# Mutating a nanobody against a Corallococcus WGR domain-containing protein

The target was a WGR domain-containing protein from Corallococcus, possibly a single domain of it. The site centered on a stretch of strand, flanked by other strand residues, a helix and loops near the N-terminus.

Target sequence: MSHFLANEALRSVVLYHPKPTEGWRYAVYTRKGGILDGRLLDSTPSTSFDEAQARMEQKLVELFGRPSTLRWEETSPGWWTGEALDGEA

Starting nanobody (VHH): QVQLVESGGGLVQAGDSLRLSCAASGRGFSRHYYGWFRQALGKEREFVAVIDSSGGRTYYTDSVKGRFTISRDNAKNTVYLQMNSLKPEDTAVYYCARLDDIYISGYGVYAPDAYWGQGTQVTVSS

Folding the sequences together gives this model.
Amino acid sequence: MSHFLANEALRSVVLYHPKPTEGWRYAVYTRKGGILDGRLLDSTPSTSFDEAQARMEQKLVELFGRPSTLRWEETSPGWWTGEALDGEA
Amino acid sequence: QVQLVESGGGLVQAGDSLRLSCAASGRGFSRHYYGWFRQALGKEREFVAVIDSSGGRTYYTDSVKGRFTISRDNAKNTVYLQMNSLKPEDTAVYYCARLDDIYISGYGVYAPDAYWGQGTQVTVSS
Repeated sequence: MSHFLANEALRSVVLYHPKPTEGWRYAVYTRKGGILDGRLLDSTPSTSFDEAQARMEQKLVELFGRPSTLRWEETSPGWWTGEALDGEA
Repeated sequence: QVQLVESGGGLVQAGDSLRLSCAASGRGFSRHYYGWFRQALGKEREFVAVIDSSGGRTYYTDSVKGRFTISRDNAKNTVYLQMNSLKPEDTAVYYCARLDDIYISGYGVYAPDAYWGQGTQVTVSS
């Protein structure tokens, strides 16, 4: 389904390795409290954060139908949080 | 590629119990969410239950809470749905799903990228 979250507002994304031997997973949080939990298909433990971030941001465009600006921070080893900047008023 | 094979459906009477099983093939069983959805004649497929990768978190549609229990056995690559106190309204084809992602909101639970089994018929007579 194209633009599944078009009527939602992005709050944040967590992008992480669940274990050191696994690829990347994500949790996308919307401002009304929705959570999309999934995985980056075909990612591996050696997939860099820069690649994972780029793939996640492309998926966000597909989900919301528009680009988002995120500030990313590694909150613990292998765990990154991107906070949406366009939701500030 | 993943294959999901449901079993355990059948014809039962209201008040009976039934246990559905879903055998999953393919790698990575322990990393995925699994769920059960159902489709009654003439209706859209609807969410029934989902269980996270560890088995620690479960979610149910309101009409089955307290009656149905989803569980998983990672050693057997199998997901179960225990259905107690069955009602005629539970009559449907029940589908197992492997979920690459899951959206949980105040309006419901959705599986935009699910892989589906073939389904098993459950018929509950009054």

Residues are numbered sequentially along each chain, not by an antibody scheme. All structures and changes in binding were computed, not measured.

At the start, the binder's CDR3 ran along target residues I35 to D37, while CDR1 lay near the target's D37 and R39. Each variant was compared with the parent sequence, meaning the best design up to that point.

## I102V

Binder I102, in CDR3, formed a backbone-to-backbone hydrogen bond with target D37. For the I102V variant, the interface was predicted to bind worse. No reliable pose emerged. Valine keeps the same backbone groups, so that bond alone did not explain the loss.

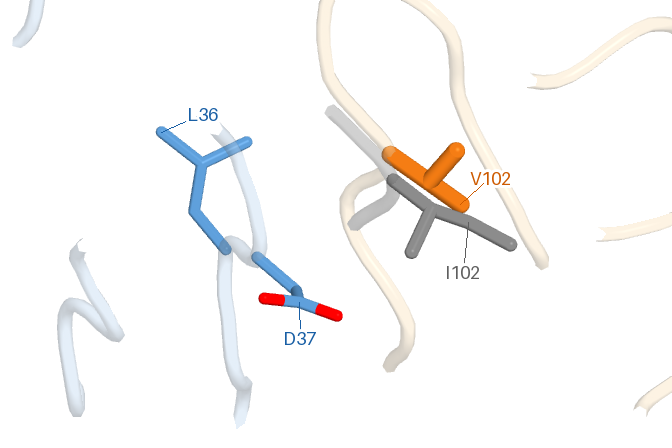
I102V beside target L36 and D37, with the old side chain gray, the new one orange and target residues blue. These views use one predicted model apiece and draw its polar contacts as dashes; the text follows the consensus of the predictions, so the two can differ.

## I102F

Phenylalanine put an aromatic ring on the same D37-pairing residue. The I102F variant bound the target worse in the prediction. Its placement was uncertain; the ring may have been a poor fit beside the paired backbones.

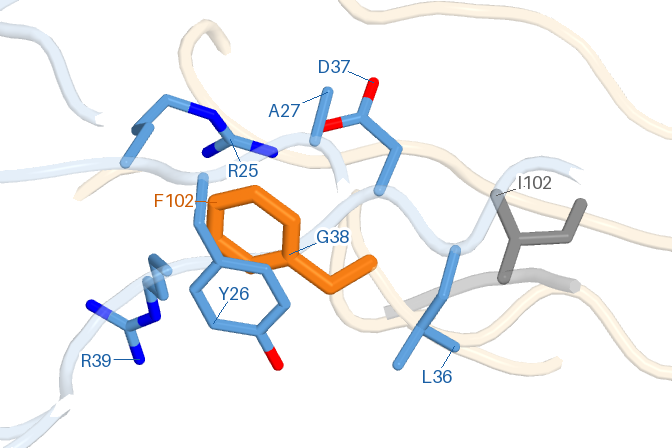
I102F laid onto the parent's pose, near target R25, Y26 and L36 to R39.

## R31Y

Binder R31, in CDR1, sat close to the like charge of target R39. Predicted affinity after R31Y stood below that of the parent sequence. The complex could not be modelled with confidence. Removing a possible repulsion was apparently not enough in itself.

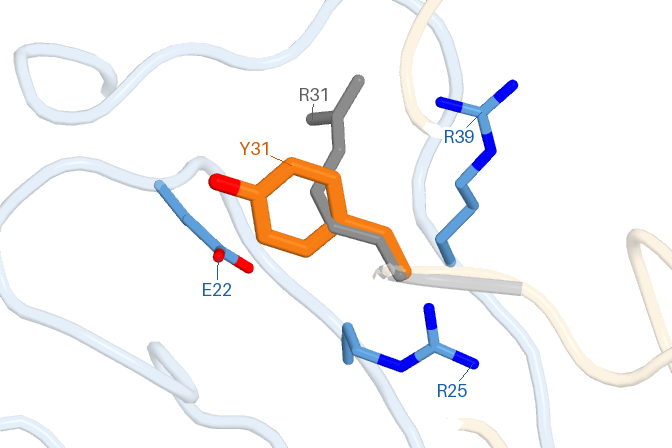
R31Y laid onto the parent's pose, with target E22, R25 and R39.

## I102W

Tryptophan, the largest side chain, replaced the isoleucine opposite target D37. The I102W variant was expected to show weaker binding than the parent sequence. It found no dependable pose, which suggested, as with phenylalanine, that extra bulk was no help here.

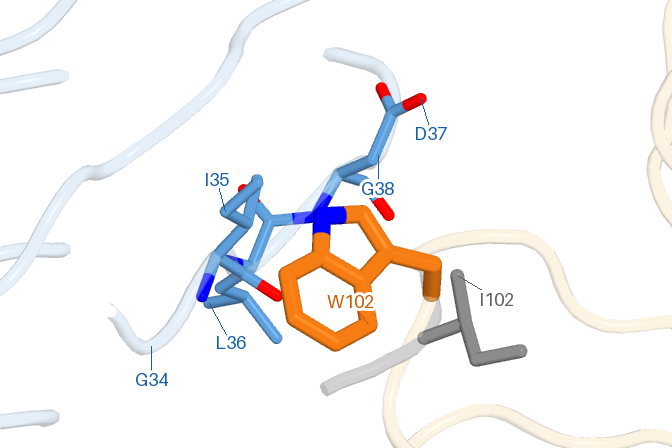
I102W laid onto the parent's pose, alongside target G34 to G38.

## I102P

Proline was substituted at the residue whose backbone bonded to target D37. The short version for I102P: likely worse binding. The docking was unresolved. Proline lacks an amide hydrogen and constrains the chain, either of which could have disturbed the pairing.

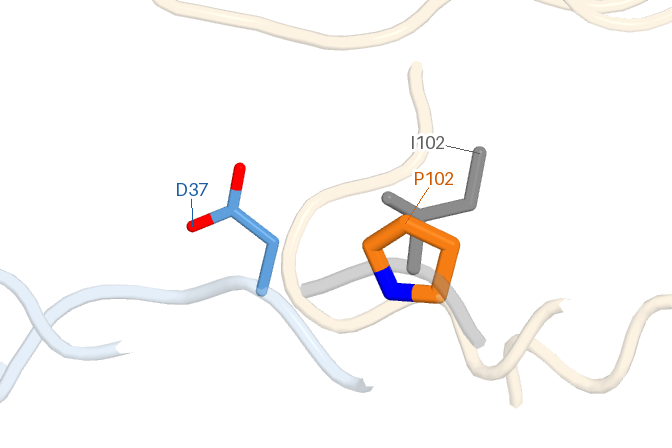
I102P next to target D37.

## D101V

Binder D101, in CDR3, hydrogen-bonded to target Y26, rested against L36 and formed a salt bridge with K59. For the D101V variant, the modelled interface bound worse. No trustworthy pose was obtained. Valine's side chain can make neither polar interaction, a plausible cause.

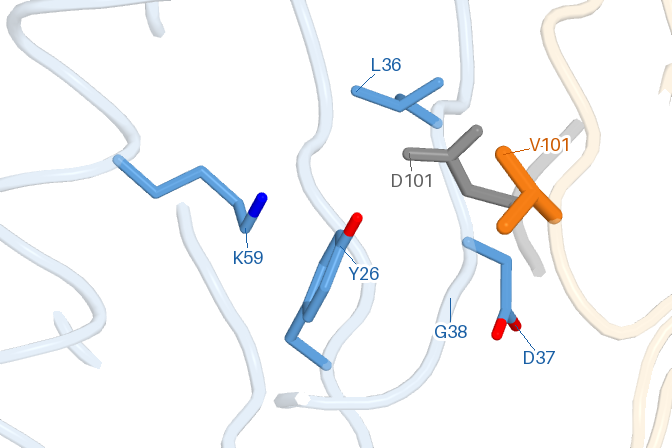
D101V with target Y26, L36, D37, G38 and K59.

## D101Q

Glutamine offered a longer, neutral side chain in place of the aspartate that engaged target Y26, L36 and K59. The D101Q variant was predicted to bind the target better and became the parent sequence.

Q101 kept the Y26 hydrogen bond and the L36 contact but gave up the salt bridge, while binder D52 gained one with target R25. Read alongside valine, this suggested that position 101 needed hydrogen bonding more than charge.

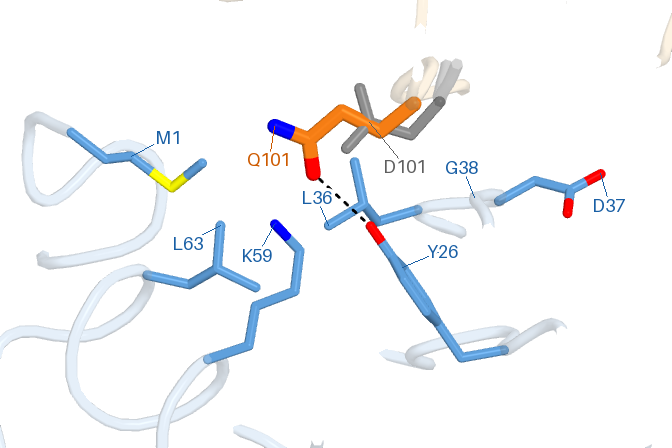
D101Q among target M1, Y26, L36 to G38, K59 and L63.

## D100E

In the new parent, CDR3 residue D100 held target R39 through a backbone-to-backbone hydrogen bond and a salt bridge, and lay against L41. Computed affinity after D100E stood far below that of the parent sequence. The pose became uncertain. Since the charge was unchanged, the extra methylene probably spoiled a close geometric fit.

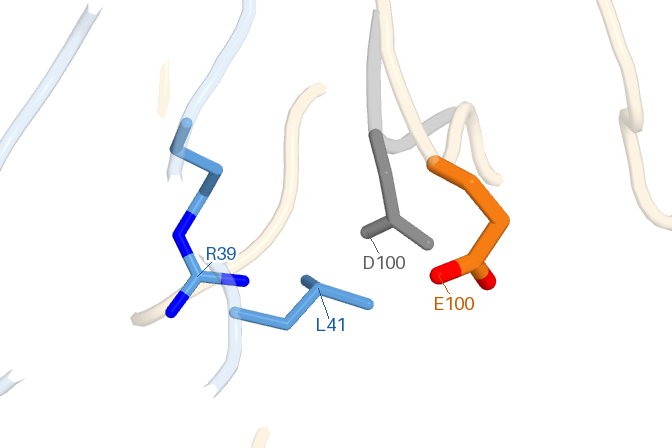
D100E laid onto the parent's pose, with target R39 and L41.

## I102V on the D101Q background

With Q101 next door, binder I102 still paired with the backbone of target D37. The I102V variant was expected to show much weaker binding than the parent sequence. Again there was no reliable pose, so glutamine had apparently not made the shorter side chain tolerable.

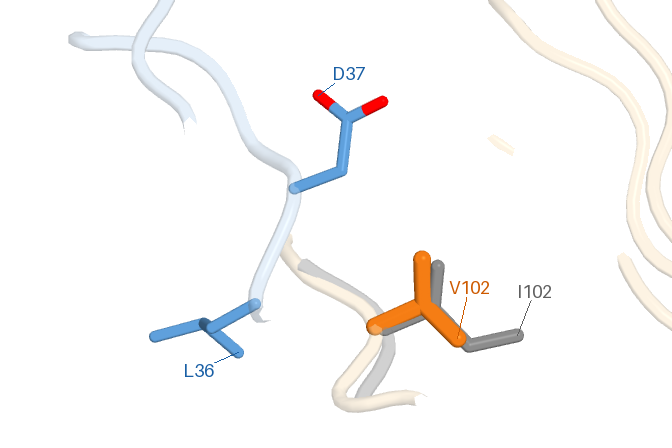
I102V near target L36 and D37.

## Y103F

Binder Y103, in CDR3, nestled against target F4, L5, T30, G34, I35 and L36. Its starting hydrogen bond to target E8 was absent in this parent. The short version for Y103F: likely worse binding.

F103 kept those neighbors and also touched E8, and binder Y107 gained a hydrogen bond to E8. These contacts did not explain the decline, though the smaller side chain may have filled the space less well.

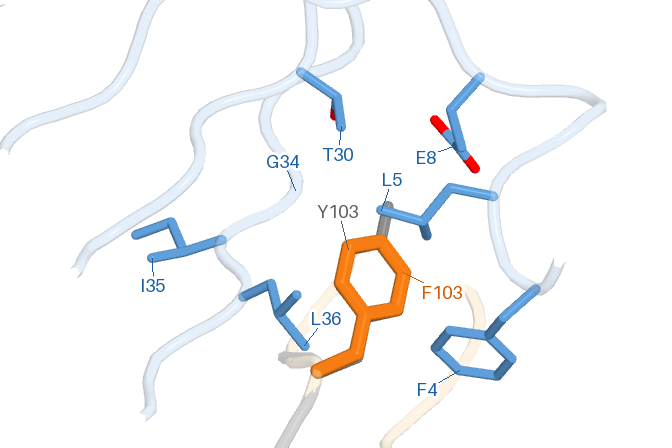
Y103F against target F4, L5, E8, T30 and G34 to L36.

## Y110G

Binder Y110, further along CDR3, leaned on target F4. For the Y110G variant, the interface was predicted to bind worse.

G110 only grazed F4. Elsewhere, binder D52 and S53 lost their salt bridge and hydrogen bond to target R25, and binder D100 lost its salt bridge to target R39. Removing the ring and adding flexibility may have loosened the wider interface.

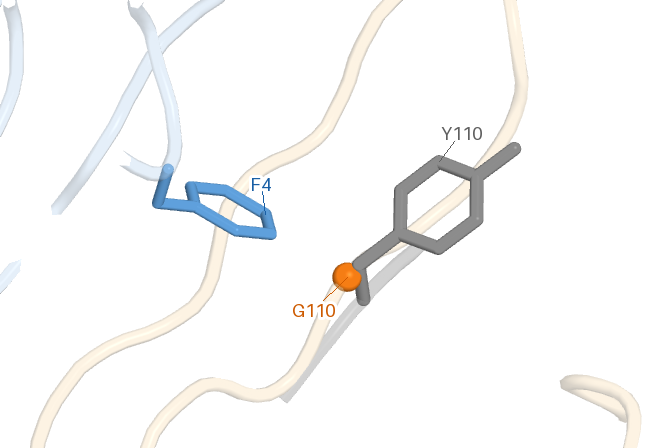
Y110G beside target F4.

## Y103N

Asparagine replaced the tyrosine that lay among target F4, L5, T30 and G34 to L36. The Y103N variant bound the target far worse in the prediction. It could not be placed with confidence. A small polar group was probably a poor match for this largely nonpolar patch.

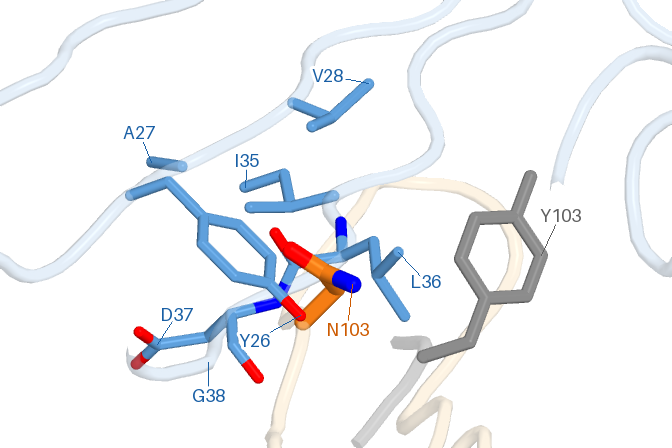
Y103N laid onto the parent's pose, near target Y26 to V28 and I35 to G38.

## R31T

In this parent, binder R31 lay against target R39 and made a hydrogen bond to it involving the backbone, despite their like charges. Predicted affinity after R31T stood far below that of the parent sequence. No convincing pose remained. Threonine may have been too short to replace arginine's packing.

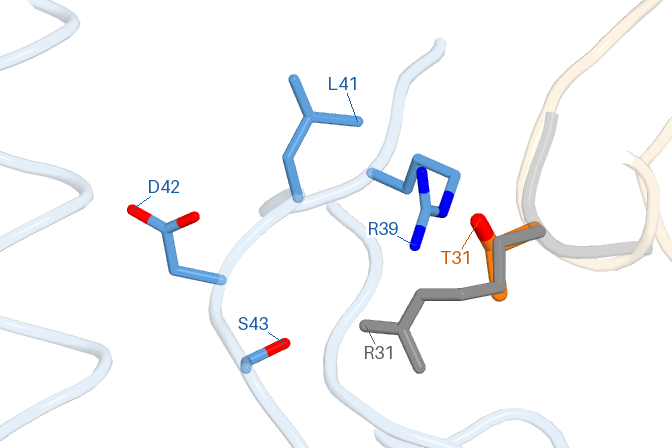
R31T laid onto the parent's pose, near target R39, L41, D42 and S43.

## Y103L

Leucine offered an aliphatic substitute for the ring on the target patch around F4, L5 and L36. The Y103L variant was expected to show much weaker binding than the parent sequence. Its binding mode was unresolved. Hydrophobicity alone seemed insufficient, pointing to a need for a broad, flat side chain.

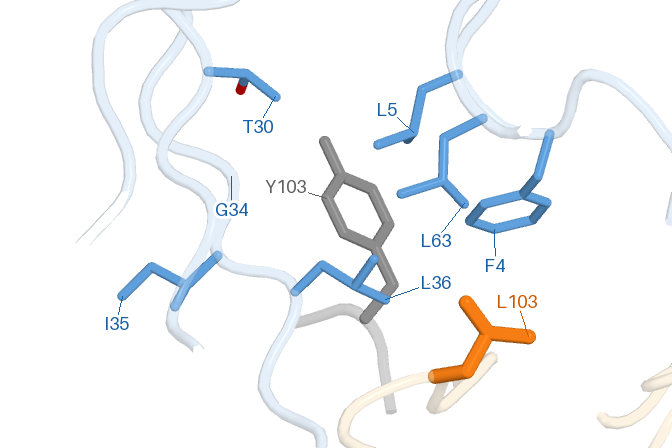
Y103L laid onto the parent's pose, with target F4, L5, T30, G34 to L36 and L63.

## I102D

Aspartate introduced a negative charge at the residue paired with target D37. The short version for I102D: likely far worse binding. The model settled on no firm pose. Repulsion from D37 may have contributed, although the uncharged replacements had also lost ground.

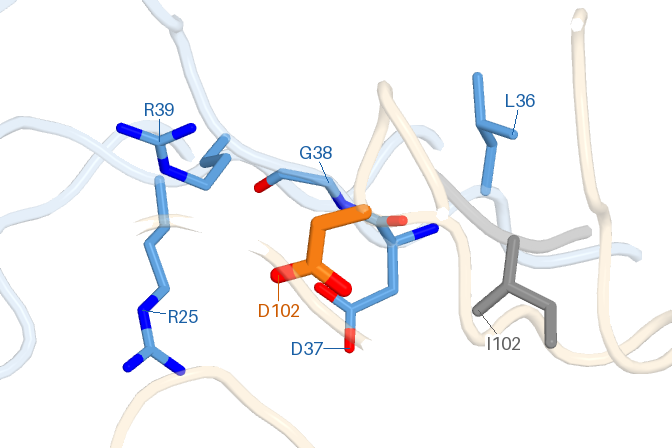
I102D laid onto the parent's pose, with target R25 and L36 to R39.

## Y103W

Tryptophan enlarged the ring that met target F4, L5, T30 and G34 to L36. For the Y103W variant, the interface was predicted to bind better, and the mutation joined D101Q in the parent sequence.

W103 retained those contacts and reached target E8, while binder D100 gained packing against target R39. Phenylalanine had touched the same residues, so the benefit probably came from the indole covering them more fully.

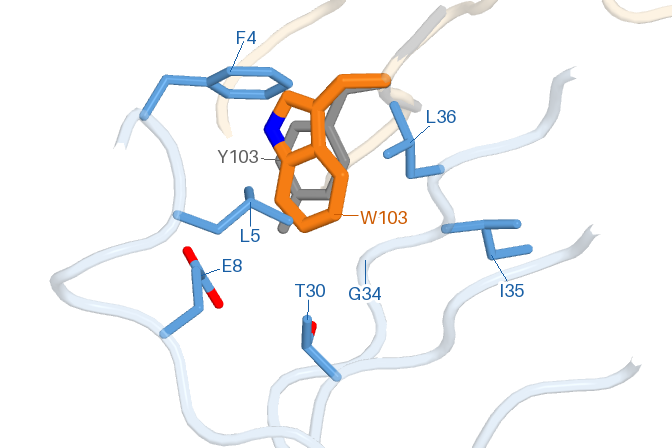
Y103W against target F4, L5, E8, T30 and G34 to L36.

## R31L

With W103 in place, binder R31 made only glancing contact with target R39. The R31L variant was predicted to bind the target better and was carried forward.

L31 rested against target E22, and binder H32 now lay against R39, while binder D100 lost its packing and salt bridge with R39. Leucine may have combined removal of the like charge with a fit that tyrosine and threonine lacked. Those were tried in earlier parents, however, so the background could also have mattered.

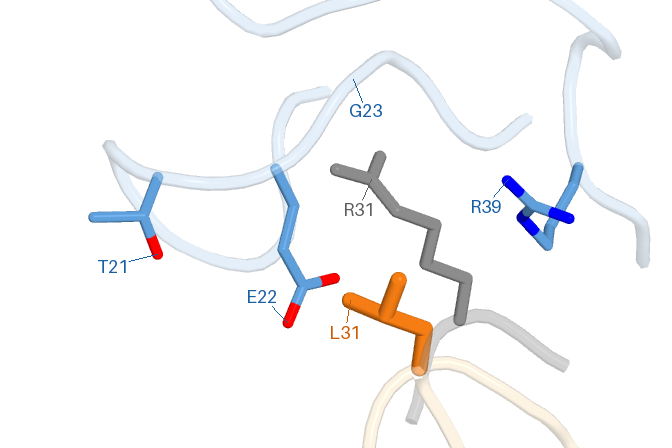
R31L with target T21, E22, G23 and R39.

## Q101A

By now binder Q101 hydrogen-bonded to both Y26 and K59 of the target and touched L36. Computed affinity after Q101A stood far below that of the parent sequence. A101 merely brushed target Y26, L36, D37 and G38. As with valine, the missing side-chain hydrogen bonds were a likely cause.

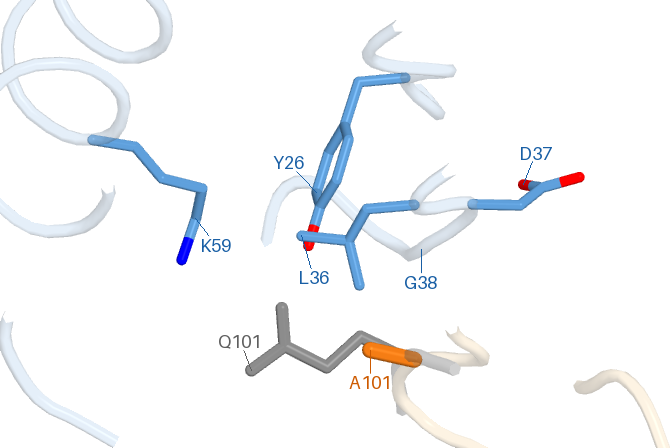
Q101A with target Y26, L36, D37, G38 and K59.

## I102V on the R31L, D101Q, Y103W background

Binder I102 had kept its backbone bond to target D37 in this parent too. The I102V variant was expected to show much weaker binding than the parent sequence.

This time the bond was seen to survive, while packing on target R39 passed from binder H32 to L31. The contacts offered no clear explanation; isoleucine's extra carbon may have helped support the loop.

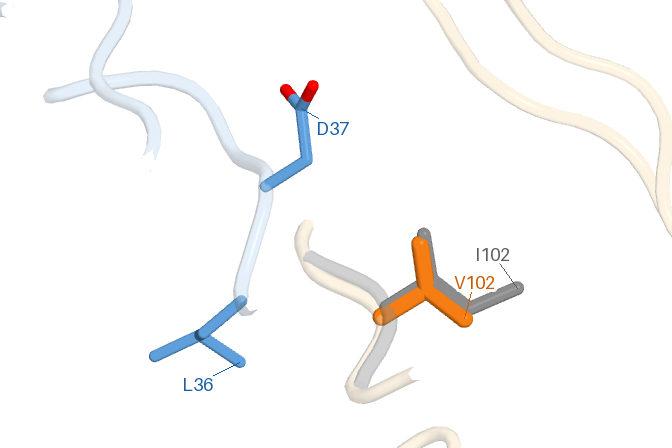
I102V alongside target L36 and D37.

## The resulting design

The best design carried R31L, D101Q and Y103W. It was predicted to bind far better than the starting nanobody, and its interface was modelled with confidence.

Final sequence: QVQLVESGGGLVQAGDSLRLSCAASGRGFSLHYYGWFRQALGKEREFVAVIDSSGGRTYYTDSVKGRFTISRDNAKNTVYLQMNSLKPEDTAVYYCARLDQIWISGYGVYAPDAYWGQGTQVTVSS

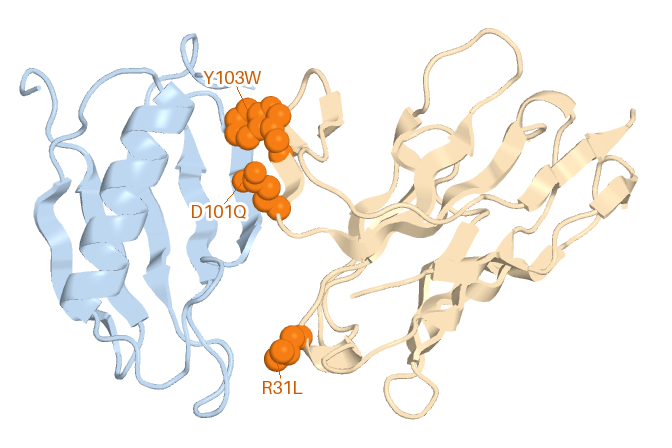
The final complex, with the target pale blue, the binder pale orange and the side chains that differ from the start as orange spheres.

## What this target wants from a binder

The predictions favored a CDR3 paired with the target's strand, with binder D100, I102 and I104 making backbone hydrogen bonds to target R39, D37 and I35, respectively. Side chains mattered even there: aspartate beat glutamate at 100, and isoleucine beat every replacement tried at 102.

Between those positions, the models preferred glutamine at 101, able to hydrogen-bond to target Y26 and K59, and tryptophan at 103, spread over the patch around target F4, L5 and L36. Binder Y110 and P112 added packing on F4. In CDR1, leucine was favored at 31, against target E22, with binder H32 on target R39 and binder Y33 contacting target R25 and D37.

The predictions argued against small nonpolar residues at 101, anything smaller than tyrosine at 103, glycine at 110, and tyrosine or threonine at 31. Preserving every salt bridge was not required, since both D101Q and R31L gave one up and still improved predicted binding.